The target is a bacterial acyl carrier protein (ACP), a small protein that holds growing acyl chains during biosynthesis. The site is a mostly helical surface with several hydrophobic side chains, bordered by a loop.

Target sequence: MLEETIKSLTCQTLKIRPEVYSEELGAGDVPEWDSLGHMNLLMATERHFGIAFDVGDSIEIETIGDLVEMVRKYTASGAPPG

The starting design is a 75-residue minibinder: SIDYEAVYRELRELFSEDVAEVGARVFREYGGGTLRELNEALERELRKVVPEEEVEELALAVLAAFEDFLRKEAQ

Predicted complex (target, then binder):
């Protein structure tokens, strides 16, 4: 269900229709996912899951698939919300 | 560590002198931490130089520009 949660966050934050969403969708692939949209998405994700990305990890997130895997990494460590 | 002058120059492409100074200074001090820490520091310092209603959106814009800079440096 992690994937479905991230789908909802992404579509709500970037204001894109679900039809354009895929785990292969990347920053810049749609005009809504510009630099500001990217940062909004990361921040919304942090708020929802109660995590805080290191800056170094954040620059590795290019696609939805990258975001899913990074959230898995941060939530698998057992860290409580921040 | 992050070079203040390089970040300042990059931020001046998009932002005023005061905002670029805040951005470069904050990134020098906090750029090795988390996005949350960096954003919080940006909001705190920007509050000193811009109206309160502009702080949240401007901090996010500066943070986005910094991530673009870092991504370019990593390549």
């Amino acid at each position: 269900m992690l994937e479905e949660t991230i789908k909802s966050l992404t579509c709500q934050t970037l204001k894109i229709r679900p039809e354009v969403y895929s785990e292969e969708l990347g920053a810049g692939d749609v005009p809504e996912w510009d630099s500001l949209g990217h940062m909004n998405l990361l921040m919304a994700t942090e708020r929802h899951f109660g995590i805080a990305f290191d800056v170094g990890d954040s620059i590795e997130i290019e696609t939805i698939g990258d975001l899913v895997e990074m959230v898995r990494k941060y939530t698998a460590s057992g860290a409580p919300p921040g | 560590s992050i070079d203040y002058e390089a970040v300042y120059r990059e931020l001046r492409e998009l932002f005023s002198e005061d905002v670029a100074e805040v951005g470069a200074r904050v990134f020098r001090e906090y750029g090795g931490g988390t996005l949350r820490e960096l954003n919080e520091a940006l909001e705190r310092e920007l509050r000193k130089v811009v109206p309160e209603e502009e702080v949240e959106e401007l901090a996010l814009a500066v943070l986005a520009a910094f991530e673009d800079f870092l991504r370019k440096e990593a390549q």

All structures and outcomes here are predictions from modelling, with no experiment behind them.

At the start, the binder's G33 and L35 make backbone hydrogen bonds to ACP's V55 and F53, while its fourth helix lies across ACP's S35, L36, M39 and I59. Every swap is in the binder, and each mutant is built on and compared with the incumbent, the best design so far.

G33A with E67F is computed to be about neutral, so the starting design stays. A33 keeps the backbone bond to ACP's V55. F67 still covers the target's M39 and I59 but replaces glutamate's hydrogen bond to S58 with simple contact, perhaps an even trade.

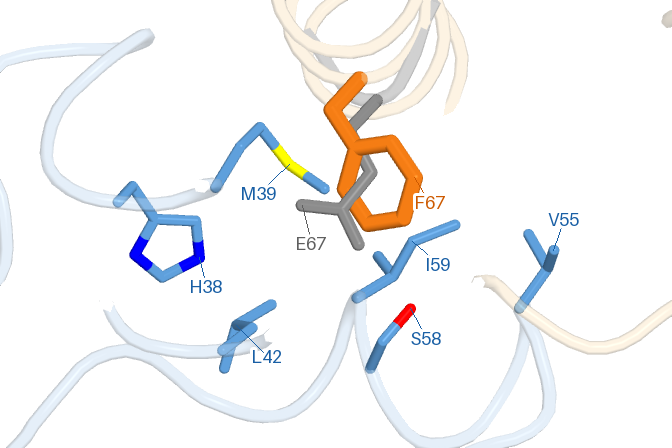
E67F near ACP's M39, S58 and I59, with the old side chain gray, the new one orange and target residues blue. These views use one predicted model apiece and draw its polar contacts as dashes; only those that persist from model to model count as bonds in the text.

G31W, R36I, N39I and R71M together are computed to be unfavorable. W31 settles against ACP's V55, I36 shifts from the target's A52 to E46, and I39 stays on its M43. M71 loses arginine's faint contacts. Putting isoleucine beside a carboxylate may cost something, but no swap is isolated.

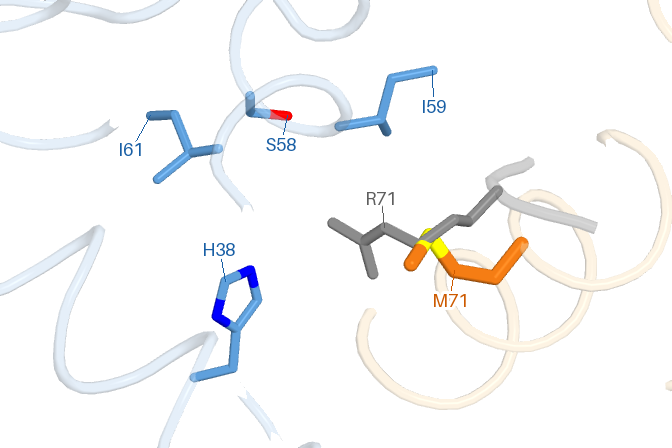
R71M with ACP's H38, S58, I59 and I61.

For L60Y plus A64P, the computed effect is unfavorable. Y60 keeps ACP's L36 and M43 but exchanges M39 for N40, while P64 adds the target's M39 to its S35 contact. Proline lacks the amide hydrogen a helix needs, so strain is a plausible cause.

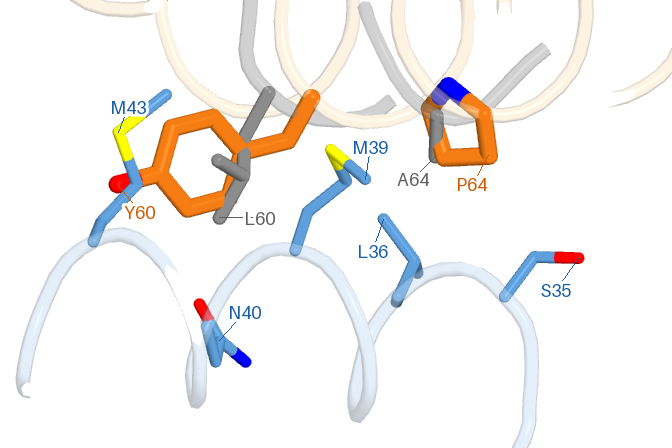
L60Y and A64P beside ACP's S35, L36, M39, N40 and M43.

The mutant with L35A, L60N, L63K and A74K is computed to be strongly unfavorable, and has no reliable binding mode. L35 normally rests on ACP's L42 and F53, and both L60 and L63 on its M39. Shrinking one leucine and making the others polar probably strips out the interface's hydrophobic core.

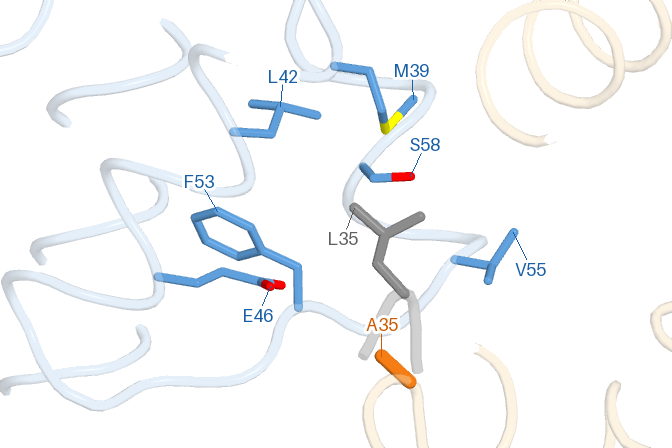
L35A near ACP's L42, F53 and S58, overlaid on the incumbent's pose.

Pairing T34S with L60R is computed to be unfavorable. S34 keeps ACP's A52 but loses F53. R60 retains leucine's contacts and hydrogen-bonds to the target's N40, yet brings a positive charge close to its R47. Repulsion or the lost threonine contact could outweigh the new bond.

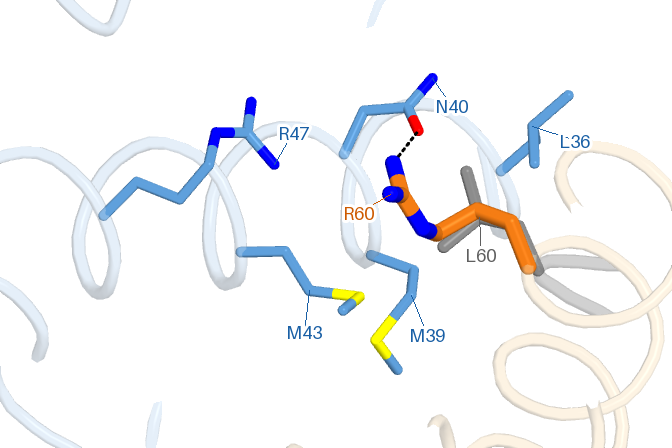
L60R among ACP's L36, M39, N40, M43 and R47.

L35E, R36W, L63A and A64I give a strongly unfavorable computed result, with no dependable placement on the target. Glutamate would put a charge where leucine meets ACP's L42 and F53, and A63 offers little to its M39. Either could matter, as could the added bulk at binder positions 36 and 64.

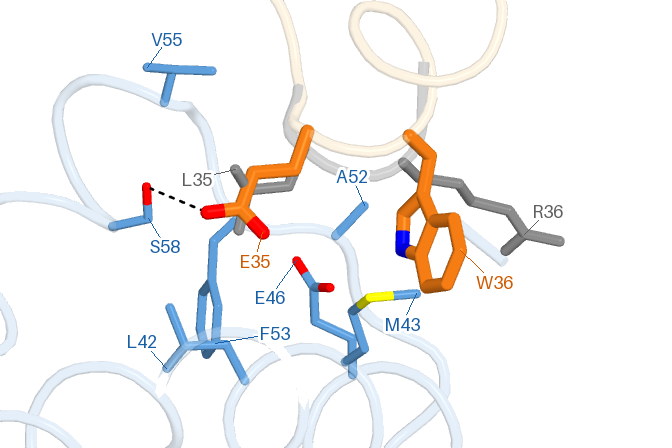
L35E and R36W near ACP's L42, E46, A52 and F53.

E67Y with A74F is computed to be favorable and becomes the incumbent. E67 touched ACP's M39 and I59 and hydrogen-bonded to S58, whereas Y67 lies against its S35, H38 and M39. A ring with a polar tip suits such a mixed surface. F74 makes no lasting target contact, so tyrosine is the likelier contributor, though it is not tested alone.

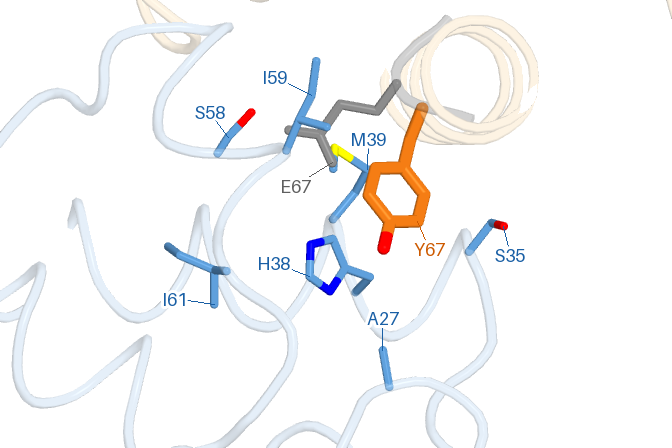
E67Y beside ACP's S35, H38, M39, S58 and I59.

Adding G33S and L38M is computed to be unfavorable. S33 preserves the backbone bond to ACP's V55, and M38 rests on that valine, which leucine only grazed. The contacts do not explain the decline.

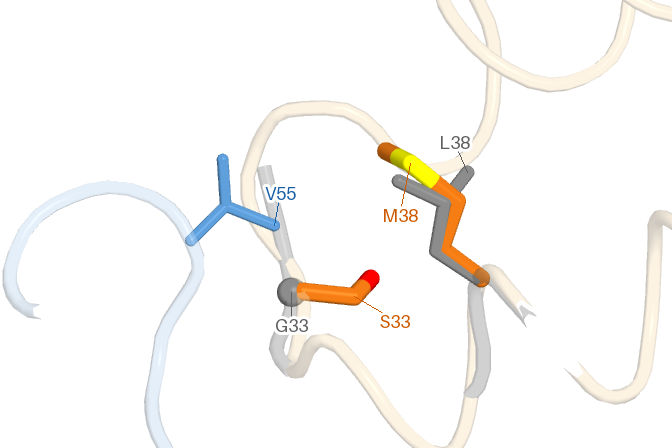
G33S and L38M next to ACP's V55.

G33S with E57D is also computed to be unfavorable. The bond to ACP's V55 persists, and neither acid at binder position 57 engages the target. The loop may prefer glycine's backbone freedom, although aspartate could also weaken the helix.

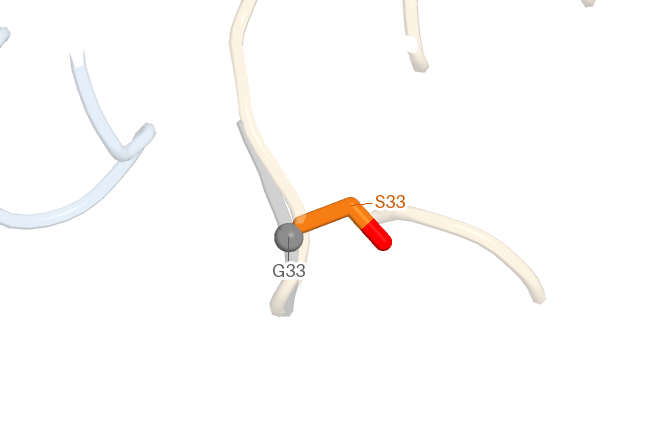
G33S, with no target residue near enough to be drawn.

The combination of R36K, L60I, A61F and F74A is computed to be favorable, and takes over as incumbent. K36 stays on ACP's A52 but drops the hydrogen bond that arginine had come to make with the target's I51 backbone. I60 touches only ACP's L36, where leucine also reached M39 and N40. F61 leans on that same L36, which alanine hardly reached, so better cover of this hydrophobic side chain may be the gain. Position 74 returns to alanine, still without steady contact.

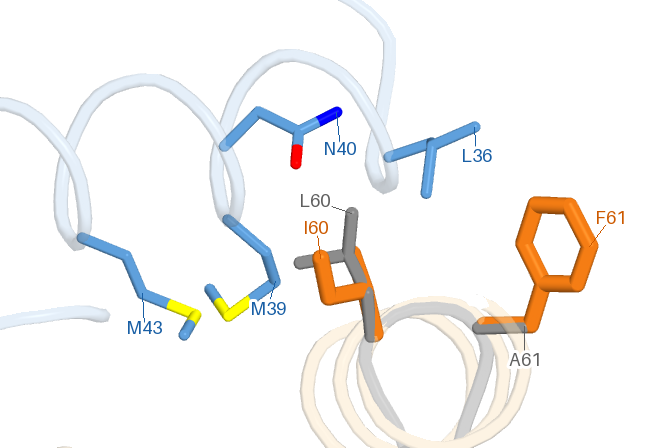
L60I and A61F around ACP's L36, M39 and N40.

With G33S and K36R, the computed change is unfavorable. The backbone bond to ACP's V55 survives, and arginine touches its A52 just as lysine does. The contacts give no reason, though serine at 33 is a recurring suspect.

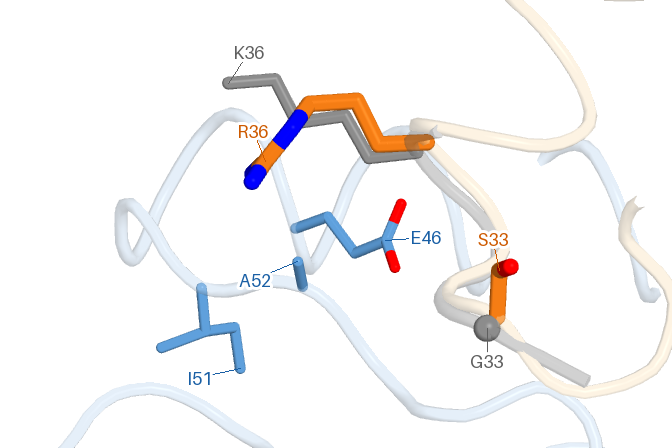
K36R and G33S with ACP's E46, I51 and A52.

G33S, L35Q, I60V and L63F are computed to be strongly unfavorable, and the binder docks differently. L35 had rested on ACP's M39, L42 and E46 and bonded to its F53 backbone; Q35 sits at the target's H38 instead. S33 switches its backbone bond from ACP's V55 to S35, V60 leaves ACP's L36, and F63 loses the target. A polar replacement for L35 may remove the anchor that sets the orientation.

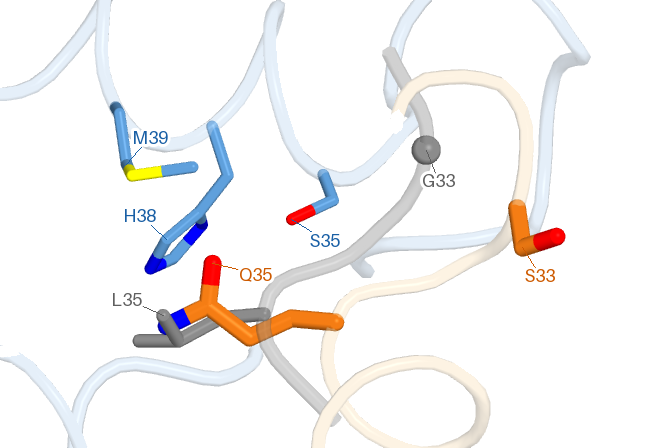
L35Q and G33S near ACP's S35, H38 and M39, with the incumbent overlaid on the new pose.

Next come F61A, L63I, F66L and Y67F, computed to be unfavorable. A61 only brushes ACP's L36, I63 keeps its M39, and L66 loses a marginal contact with its V55. F67 holds the target's M39 and I59 but exchanges S35 and H38 for S58. This fits a role for both the F61 ring and the Y67 hydroxyl without separating them.

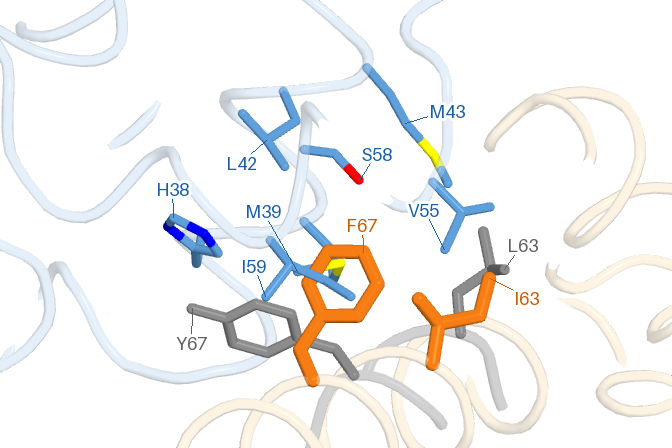
Y67F and L63I near ACP's H38, M39, S58 and I59.

For L35V, L38Y, A64E and F66W the computation is strongly unfavorable, leaving no trustworthy pose. Valine is shorter than the leucine that reaches ACP's M39 and L42, and glutamate may crowd the place where alanine meets its S35 and L36. The larger rings at 38 and 66 might also obstruct the target's V55.

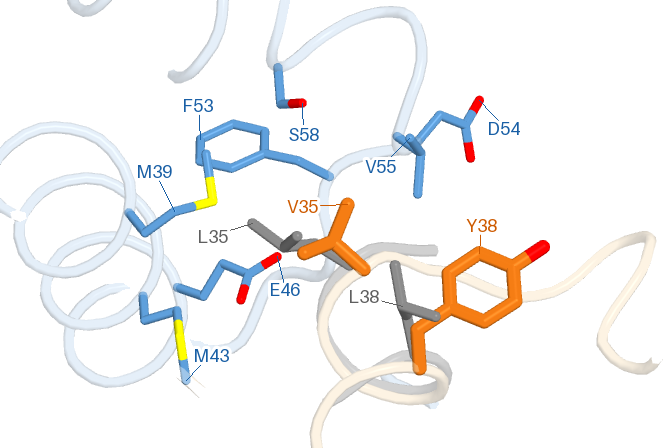
L35V and L38Y near ACP's M39, F53 and V55, overlaid on the incumbent's pose.

G33V plus L63W is computed to be strongly unfavorable. V33 still bonds to ACP's V55 and W63 still meets its M39, but the binder's K36 loses the target's A52 and Y67 loses its S35. These shifts seem small for such a drop; a branched loop residue or an oversized ring may disturb the fit.

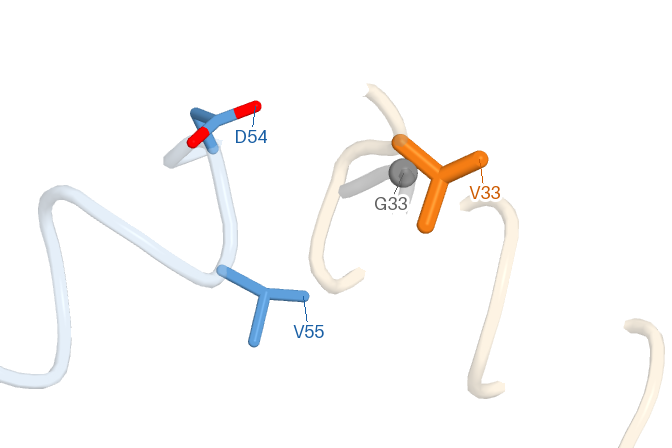
G33V beside ACP's D54 and V55.

Combining I60Y, L63K, A64V and L70V is computed to be strongly unfavorable, and no convincing complex forms. The original residues cover ACP's S35, L36, M39 and I59. Lysine against the target's methionine is one likely problem, and crowding at binder positions 60 and 64 another.

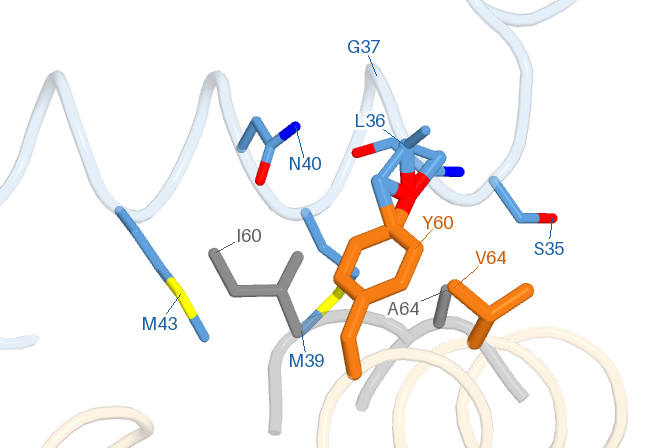
A64V and I60Y near ACP's S35, L36 and M39.

G33K, T34V, K36V and L63F also come out strongly unfavorable in the computation, with the binding mode uncertain. The first three alter the stretch that meets ACP's A52, F53 and V55, while F63 enlarges the side chain facing its M39. The blame cannot be divided.

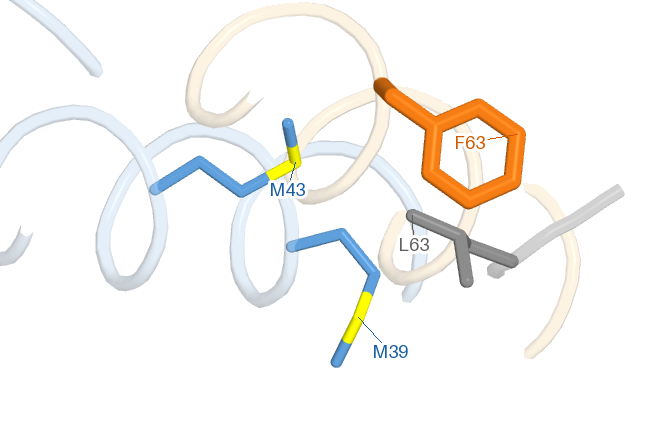
L63F near ACP's M39 and M43, overlaid on the incumbent's pose.

G33S with L38M, now on the F61-bearing incumbent, is again computed to be unfavorable. As before, the backbone bond holds and methionine improves contact with ACP's V55, which is not enough to help this pair.

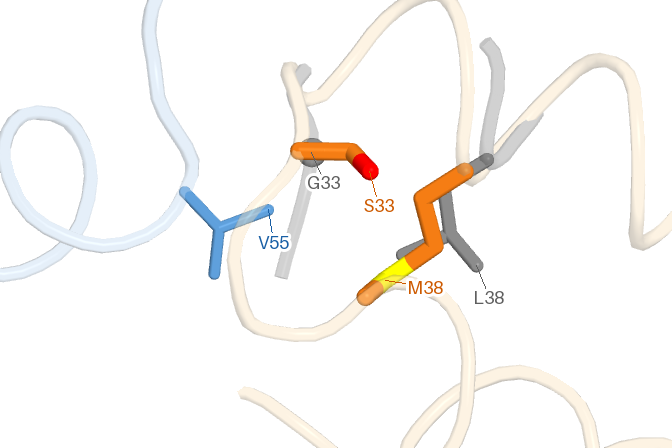
G33S and L38M alongside ACP's V55.

G33S with I60L is computed to be unfavorable. S33 keeps its bond to ACP's V55, and leucine reaches the target's M39 as well as L36. Contacts again fail to explain the result. Every mutant carrying G33S falls behind, which implicates it, although it never appears alone.

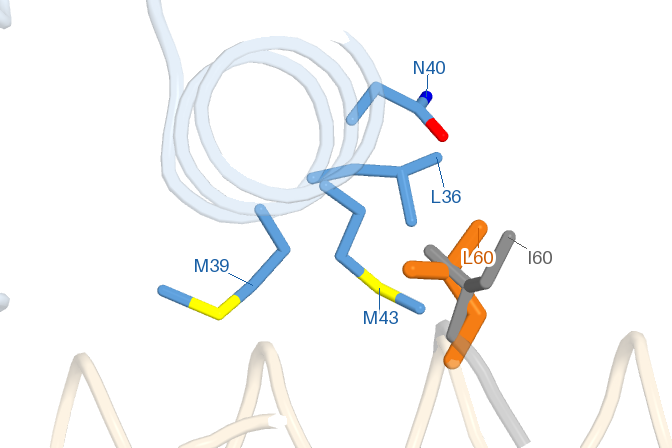
I60L among ACP's L36, M39, N40 and M43.

The best design overall carries R36K, L60I, A61F and E67Y. It is predicted to improve on the start, and its interface is modelled with confidence.

Final sequence: SIDYEAVYRELRELFSEDVAEVGARVFREYGGGTLKELNEALERELRKVVPEEEVEELAIFVLAAFYDFLRKEAQ

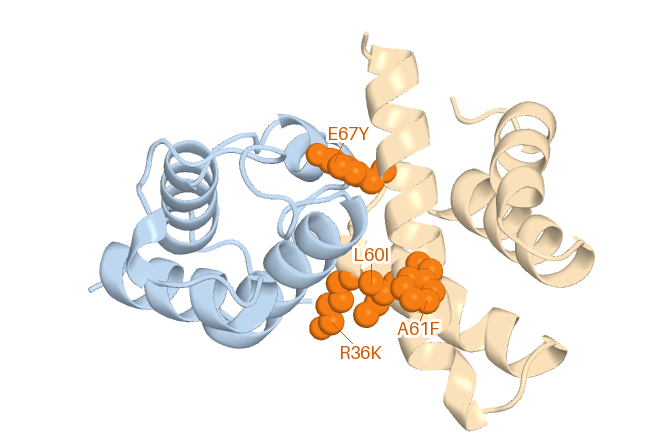
The final complex, with ACP pale blue, the binder pale orange and side chains that differ from the start as orange spheres.

What the predictions favor against this target is hydrophobic cover of its L36, M39, L42 and I59, with backbone hydrogen bonds to its F53 and V55. On the binder, that means leucine at 35 and 63, since every mutant replacing either does worse, though always alongside other swaps. They favor I60 and F61 around ACP's L36, a small alanine at 64, and tyrosine at 67 where the target's M39 meets S35 and H38. Glycine is the safest choice at 33, with alanine apparently tolerated, and T34 and L70 are worth keeping.

The predictions argue against polar or charged replacements for the core leucines, large rings at 63, proline in the fourth helix, positive charge near ACP's R47, and serine or anything larger at binder position 33.